A tyrosine lay on one of the target's strands, among small residues such as glycine, alanine and serine, with a proline-rich loop nearby. This site belonged to a carboxypeptidase regulatory-like domain-containing protein from Gimesia, and the sequence used may be just one domain of it. The binder was a 91-residue helical minibinder. All structures and binding outcomes here were computed, not measured.

Target sequence: MKSSLKYCGVLSGFIFLIAGCGGEPEIPTGQVKGKVSYEGAPVSEGVISFYSSELGVGASADLSEEGLYTITDPLKTGKYAVTILPPPEAPPQDAIPVSTKKEYKNIPLKYRDPNKSELTFEISEGDNSFDVNMTN

Starting binder: GEQEEERRQLFNRIYNFYRRRLQELRRELEDNDDLDSLRRMMIFIMAQVIFQQFERFLRRRLNVDDEDFERLVRRFLREYNWFRRYFRRLR

Computed backbone of the complex, before any changes:
């Protein structure tokens, strides 16, 4: 037997058919992404956060220059409160030219408080898209 | 040398800046008995974001194998781990 007998996908298919019921996972989770805008314009700096007190979980993501975000880890399915916060202040002595003096008027105060934002979203299993358009 | 001392002083200033931010959040949890669960979770997320900012600052300036990187991250983790213990007790 010249060691090359494992060509056929038919034999590989037999081995892969065993994978049917390995372990019992699993809490359903969903991927979350979307876009954040203020009066139709993208919010290019900030942090979007999701909170579920019932599930005891939360997550956050930075906004891109286009206002886009993706929550890196899948989240348990369920209801979430949502906030949008300005990015945290950078240290003054850091040589990086980050403006800490910006007031972020494109993130109204109500969206910064999970009890006032009125933003809620039900995360379902699989892919979720949640877009936010903030207004005064 | 002088350059090493200046770098160490910079890292200490940056460390203390982020540490003070965490301490402010911790005091908010300790001083307010009536915070609802959403507010407490928000504070926990804010602490995570601060830790991520500090770690990104160090990665821009230090190799991950650098003794200073490991030392500073370990010190900061002690401050951050208070939040993880606080939230574990709630659940």
């Amino acid at each position: 037997m010249k060691s090359s007998l494992k060509y056929c996908g038919v034999l590989s298919g037999f081995i892969f058919l065993i994978a049917g019921c390995g372990g019992e996972p699993e809490i359903p989770t969903g991927q979350v992404k979307g876009k954040v805008s203020y009066e139709g314009a993208p919010v290019s700096e900030g942090v979007i956060s999701f909170y579920s007190s019932e599930l005891g979980v939360g997550a956050s993501a930075d906004l891109s220059e286009e206002g886009l975000y993706t929550i890196t880890d899948p989240l348990k399915t369920g209801k979430y409160a949502v906030t949008i916060l300005p990015p945290p202040e950078a240290p003054p002595q850091d040589a990086i030219p980050v403006s800490t003096k910006k007031e972020y008027k494109n993130i109204p105060l109500k969206y910064r408080d999970p009890n006032k934002s009125e933003l809620t979203f039900e995360i379902s299993e699989g892919d979720n898209s949640f877009d936010v358009n903030m207004t005064n | 040398g002088e350059q090493e001392e200046e770098r160490r002083q910079l890292f200490n200033r940056i460390y203390n800046f982020y540490r003070r931010r965490l301490q402010e959040l911790r005091r908010e949890l300790e001083d307010n008995d009536d915070l609802d669960s959403l507010r407490r979770m928000m504070i926990f997320i804010m602490a995570q974001v601060i830790f991520q900012q500090f770690e990104r600052f160090l990665r821009r300036r230090l190799n991950v194998d650098d003794e200073d990187f490991e030392r500073l991250v370990r010190r900061f983790l002690r401050e951050y781990n208070w939040f993880r213990r606080y939230f574990r007790r709630l659940r």

In the starting model, binder helix 2 ran across the tyrosine, target Y51, and on toward target P88, while helix 1 met the loop around target P91. Each mutant was made from the baseline, meaning the best design up to that point, and compared with it. All mutations were in the binder.

## Mutant 1: F87Q

F87, in binder helix 3, had no steady contact with the target. Basically, F87Q was predicted to push binding nowhere, and the baseline stayed.

The glutamine found no lasting partner either. The pose shifted and binder R21 lost its salt bridge to target E89, which suggested that neither this bridge nor the ring at 87 was essential.

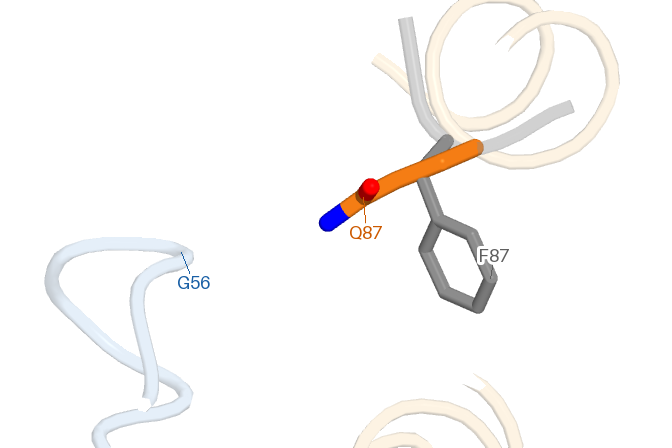
F87Q near target G56, with the old side chain in gray, the new one in orange and target residues in blue. The close-ups each come from a single predicted structure, whose polar contacts are dashed; the discussion ignores those that don't recur across predictions.

## Mutant 2: R39K

Binder R39, in helix 2, formed a salt bridge with target D113. Against the baseline, R39K left predicted binding about the same and was not kept.

Lysine preserved the bridge and also touched target P114, while in the shifted pose binder M42 came away from target L85. Either positive side chain seemed able to serve the aspartate.

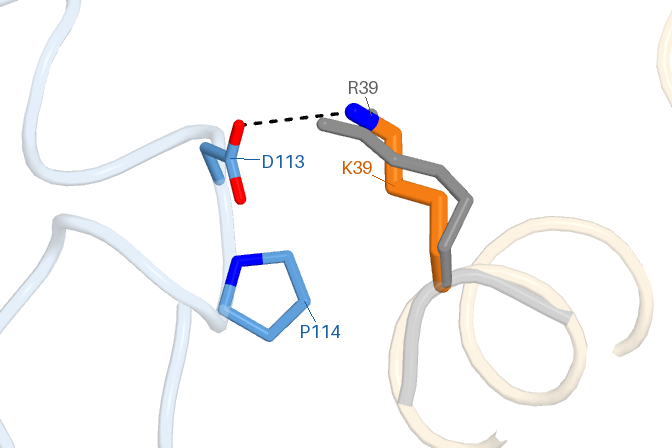
R39K with target D113 and P114.

## Mutant 3: I45V

Binder I45, in helix 2, rested on target Y51, G58 and A59. With I45V, predicted target engagement improved, and this mutant became the baseline.

Valine, shorter by one carbon, kept Y51 and G58 but gave up A59. The pose shifted, and binder S37 gained a hydrogen bond to target S53. Glycine and alanine leave a strand's backbone close to the surface, so a smaller side chain may have let the helix settle more comfortably against it.

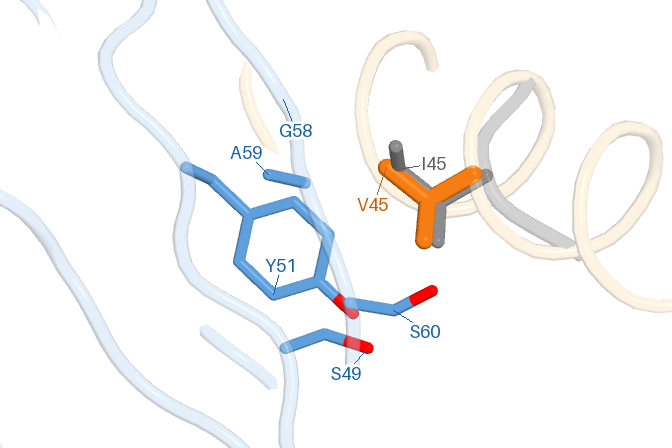
I45V with target S49, Y51, G58, A59 and S60.

## Mutant 4: Q53Y

Farther along helix 2, binder Q53 touched target P88. Q53Y was predicted to push binding upward, and it joined I45V in the baseline.

The tyrosine lay against target P87, P88 and D62 and made a hydrogen bond to D62. As the pose adjusted, binder I50 also reached P88. Aromatic rings stack well on prolines and a hydroxyl can donate to a carboxylate, so tyrosine probably suited both halves of this patch.

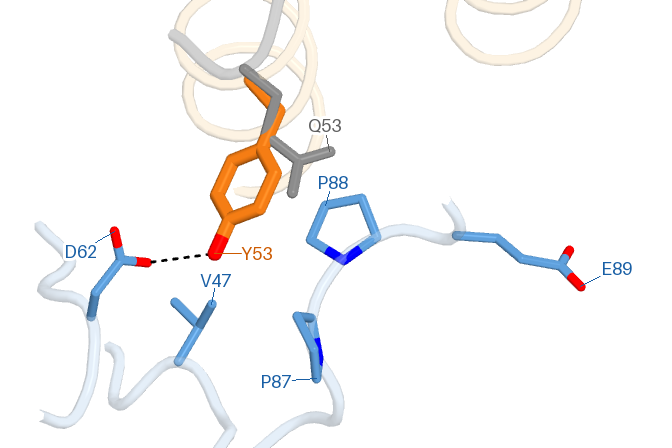
Q53Y with target V47, D62, P87, P88 and E89.

## Mutant 5: R91Q

R91, the binder's last residue, only grazed target G56. Compared with the baseline, R91Q left the design an essentially unchanged binder in the prediction, and it was set aside.

The glutamine held no steady contact. A chain end so loosely involved probably had little to lose along with its positive side chain.

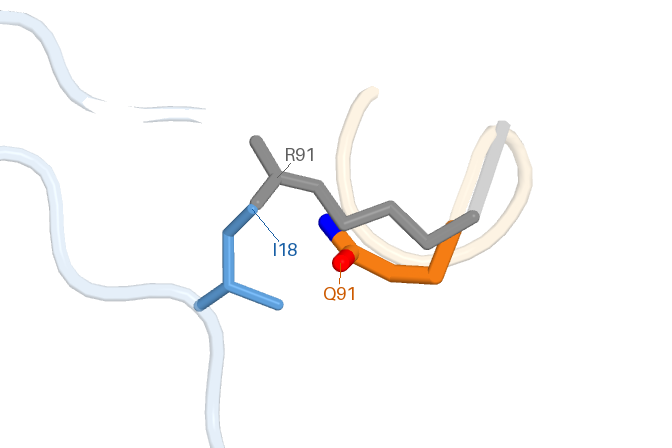
R91Q near target I18, with the old binder overlaid on the new pose.

## Mutant 6: M41Y

Binder M41, in helix 2, lay across target Y51, S53, G56 and V57. The computed effect of M41Y on engagement was a large reduction, so the baseline stood.

The new ring touched target Y51 and G58 and hydrogen-bonded to the backbone of A59, but the binder moved. Binder S37 and L38 came onto Y51 while M42 and V45 left it, and the bond from S37 to target S53 disappeared. The bulky, rigid ring likely displaced the helix from its seat, at a cost the new hydrogen bond could not repay.

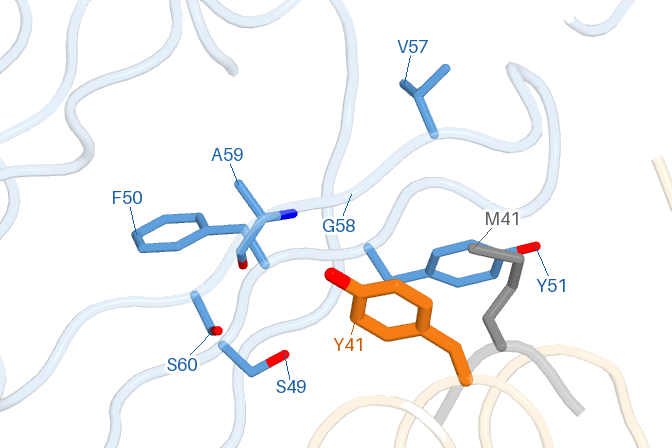
M41Y with target Y51, V57, G58, A59 and neighboring strand residues.

## Mutant 7: R13H/Y18M/L38F/R56A

In binder helix 1, R13 formed a salt bridge with target D94, and Y18 rested on target P91. In helix 2, L38 touched target A81 and P114, and R56 paired with target D62. Together, R13H/Y18M/L38F/R56A pushed predicted binding far downward, and none was carried forward.

H13 touched P91, but M18 and A56 had no steady partners, and both salt bridges were gone. F38 kept A81 and traded P114 for target S53. In the shifted pose, binder S37, M42 and V45 lost target S53, L85 and G58, respectively. Crowding by F38 was a plausible cause, though no mutation could be singled out.

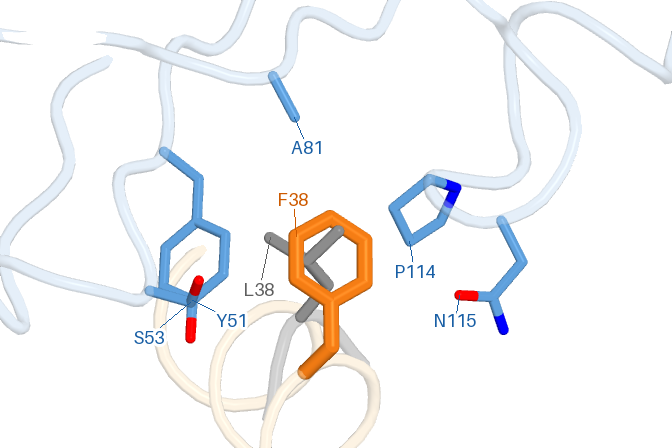
L38F, one of this mutant's changes, with target Y51, S53, A81, P114 and N115.

## Mutant 8: Y18L/L38F/M41L/R56H

Binder Y18 sat on target P91, L38 on target A81 and P114, and M41 on the stretch from target Y51 to V57, while R56 bridged to target D62. Against the baseline, Y18L/L38F/M41L/R56H was predicted to make a far poorer binder and was discarded.

The model could not place this binder reliably, so there were no contacts to interpret. Like mutant 7, it combined L38F with the loss of Y18 and R56, which cast suspicion on those changes without separating them.

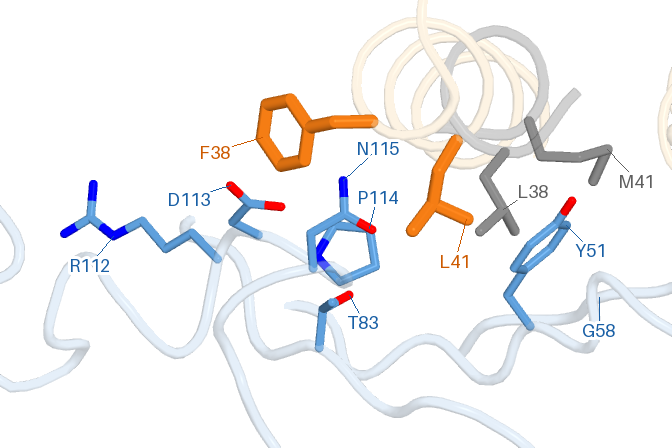
M41L and L38F with target Y51, G58, T83 and R112 through N115.

## Mutant 9: L38I

Binder L38 lay against target A81 and P114. Predicted engagement with L38I was comparable to that of the baseline, which stayed.

Isoleucine kept P114 and exchanged A81 for target Y51. The spot apparently accepted an aliphatic side chain of this size with either branching pattern.

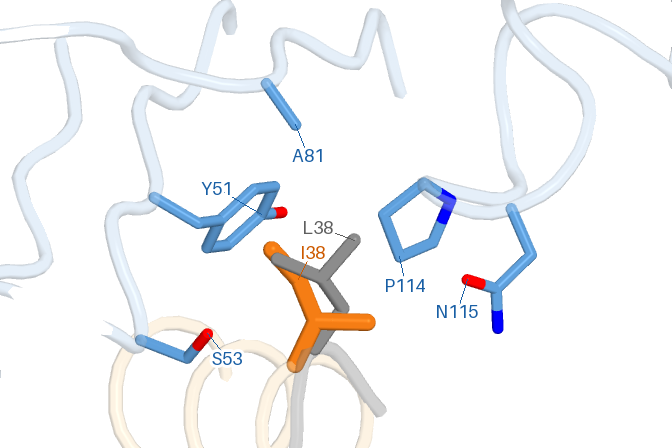
L38I with target Y51, S53, A81, P114 and N115.

## Mutant 10: I14M/L38I/Y53F/R61S

Binder I14, in helix 1, touched target P91, and L38 touched target A81 and P114. Binder Y53 covered target P87 and P88 and hydrogen-bonded to D62, while R61, in helix 2, brushed target Q93. I14M/L38I/Y53F/R61S drove predicted binding sharply downward and was dropped.

M14 still met P91, I38 behaved as in mutant 9, and S61 had no steady contact. F53 stayed on the prolines but, lacking a hydroxyl, lost D62. Binder Y18 and F57 also left target P91, and binder I50 left P88. Since L38I alone had made little difference, the missing hydrogen bond and looser hold on the loop were likelier causes, but Y53F was not tested alone.

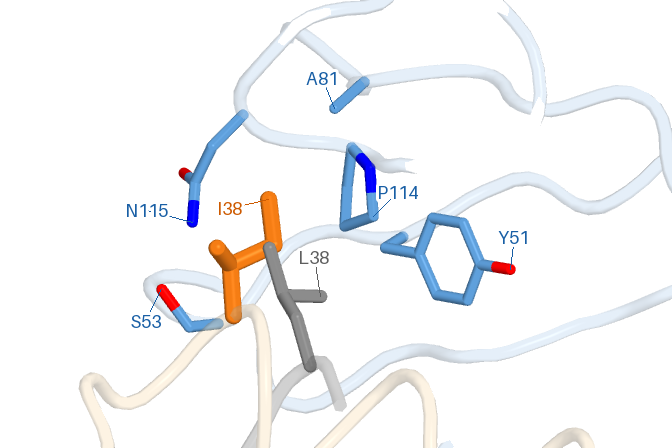
L38I, as part of the combined mutant, with target Y51, S53, A81, P114 and N115.

## Mutant 11: R56N

Binder R56 made a salt bridge with target D62. R56N was predicted to leave the binder about as good as the baseline, and it was not adopted.

Asparagine had no steady contact, so the bridge appeared dispensable, perhaps because water competes well for exposed charges. Its loss alone was therefore unlikely to explain mutants 7 and 8.

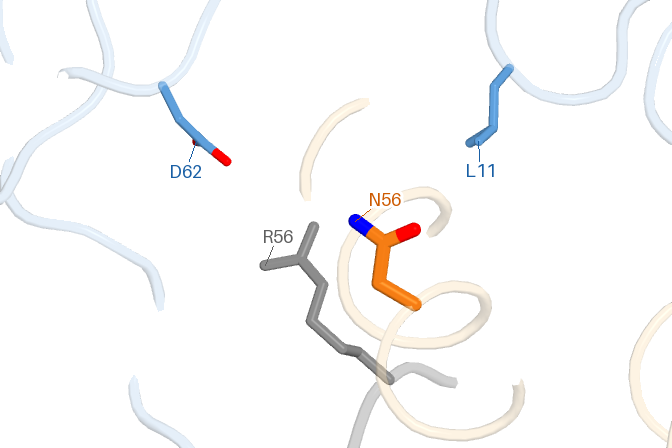
R56N with target L11 and D62.

## Mutant 12: Y53E

Binder Y53 spanned target P87, P88 and D62, with a hydrogen bond to the aspartate. Y53E reduced predicted engagement, and the baseline kept its tyrosine.

Glutamate still touched P88 but put a negative charge close to D62. The pose shifted, taking binder V49 off target V47 and binder I50 off P88. Charge repulsion and the missing ring probably both contributed.

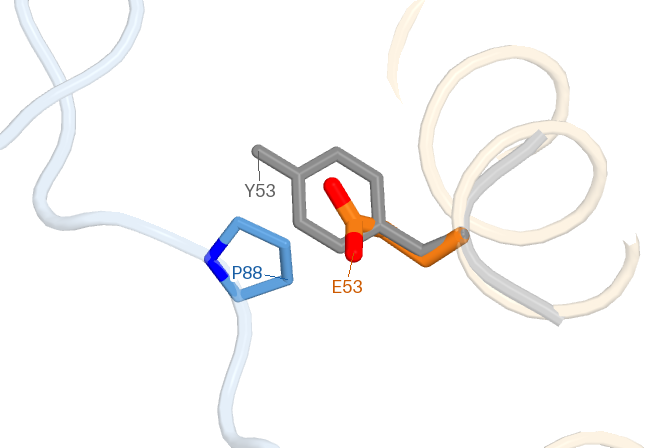
Y53E with target P88, the old binder overlaid on the new pose.

## Mutant 13: F57L

Binder F57, in helix 2, leaned on target P91 and Q93. F57L moved predicted binding essentially nowhere and was not retained.

Leucine lost Q93 but held P91. Nonpolar cover for the proline seemed sufficient here, with or without a ring.

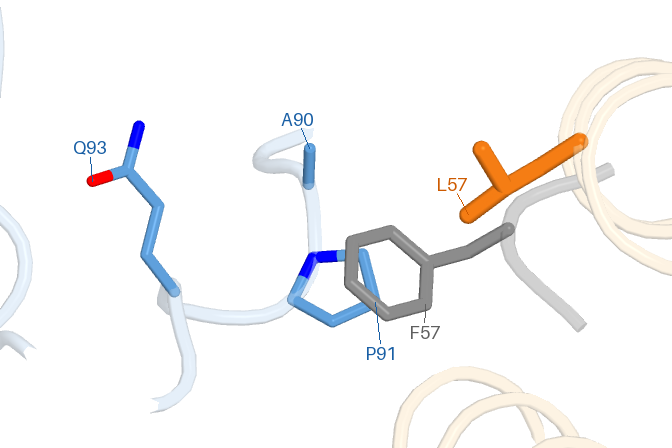
F57L with target A90, P91 and Q93.

## Mutant 14: R13Y

Binder R13 paired with target D94. With R13Y, the design was expected to bind much as the baseline did, so arginine remained.

The tyrosine only skimmed target P91 and P92. Another peripheral salt bridge had gone with little apparent cost.

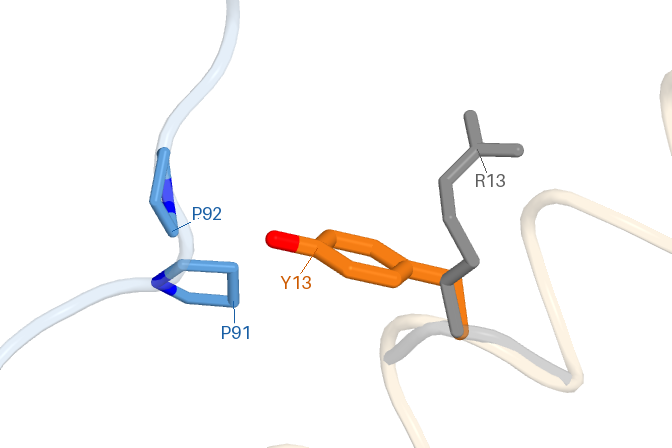
R13Y with target P91 and P92, the old binder overlaid on the new pose.

## Mutant 15: R61K

Binder R61 had only a glancing contact with target Q93. Computed engagement after R61K was comparable to the baseline's, and the mutation was left out.

Lysine kept the charge but had no steady partner, consistent with a position at the margin of the interface.

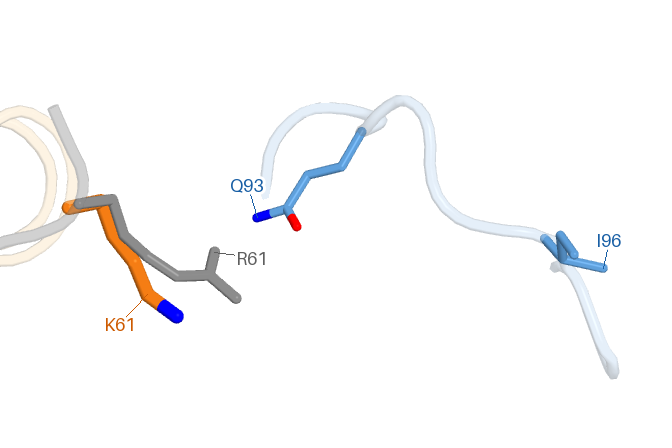
R61K with target Q93 and I96.

## Mutant 16: F17W/M41L/M42F/R91Q

Binder F17, in helix 1, lay along target E89, A90, P91 and P92. In helix 2, M41 touched target Y51, S53, G56 and V57, and M42 touched target Y51, L85 and P114. Binder R91 grazed target G56. F17W/M41L/M42F/R91Q pushed predicted binding upward, and the whole set entered the baseline.

W17 kept the loop contacts and added a hydrogen bond to the backbone of E89, which its indole NH can offer and phenylalanine cannot. L41 sat on Y51, S52 and V57, F42 kept the methionine's partners, and Q91 brushed target A19. Binder L38 gained target Y51, Y53 gained target V47, and F57 gained target A90, although binder S37 lost its bond to target S53.

R91Q had done little alone, so the gain probably came from the added hydrogen bond, firmer packing around Y51, or both. The presence of M41L here also suggested that it was not by itself responsible for mutant 8.

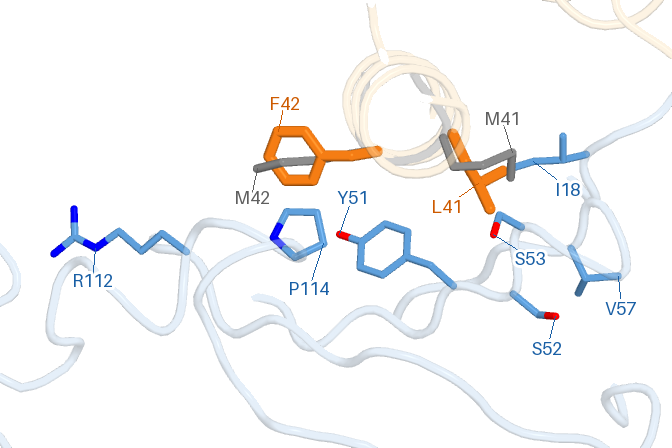
M41L and M42F with target Y51, S52, V57, P114 and nearby residues, the old binder overlaid on the new pose.

## The resulting design

Mutant 16 was the best design overall, carrying F17W/M41L/M42F/I45V/Q53Y/R91Q. It was predicted to bind far better than the start, with a confidently modelled interface.

Final binder: GEQEEERRQLFNRIYNWYRRRLQELRRELEDNDDLDSLRRLFIFVMAQVIFQYFERFLRRRLNVDDEDFERLVRRFLREYNWFRRYFRRLQ

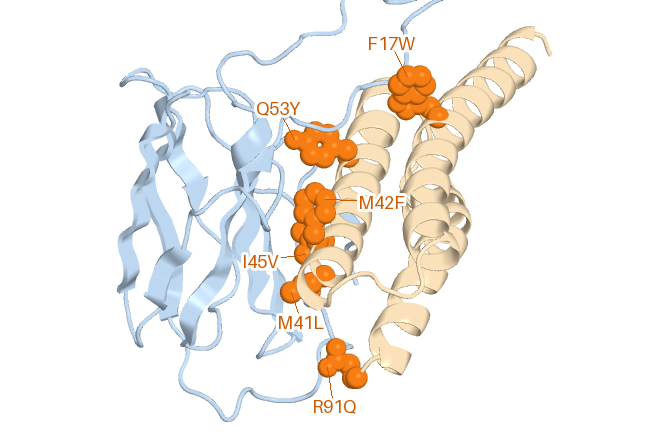
The whole final complex, with the target in pale blue, the binder in pale orange and the side chains that differ from the start as orange spheres.

## What the target favored

The predictions favored a well-fitted nonpolar face around target Y51, built from binder positions 38, 41, 42 and 45. That meant leucine or isoleucine at 38, methionine or leucine at 41, methionine or phenylalanine at 42, and valine in preference to isoleucine at 45. They disfavored tyrosine at 41, and phenylalanine at 38 appeared only in combinations with much weaker predicted binding.

Along the target's proline-rich loop, they favored tyrosine at binder 53, able to cover P87 and P88 while hydrogen-bonding to D62, and disfavored a negative charge there. The best design also placed binder W17 along target E89 to P92, with binder Y18 and F57 on P91. Leucine served at 57, whereas Y18 was replaced only in combinations that fared poorly.

The salt bridges from binder 13 and 56 were individually dispensable, and the single mutations at 39, 61, 87 and 91 changed little. Overall, the predictions favored close packing on the target's tyrosine and prolines, supported by hydrogen bonds that did not unseat helix 2.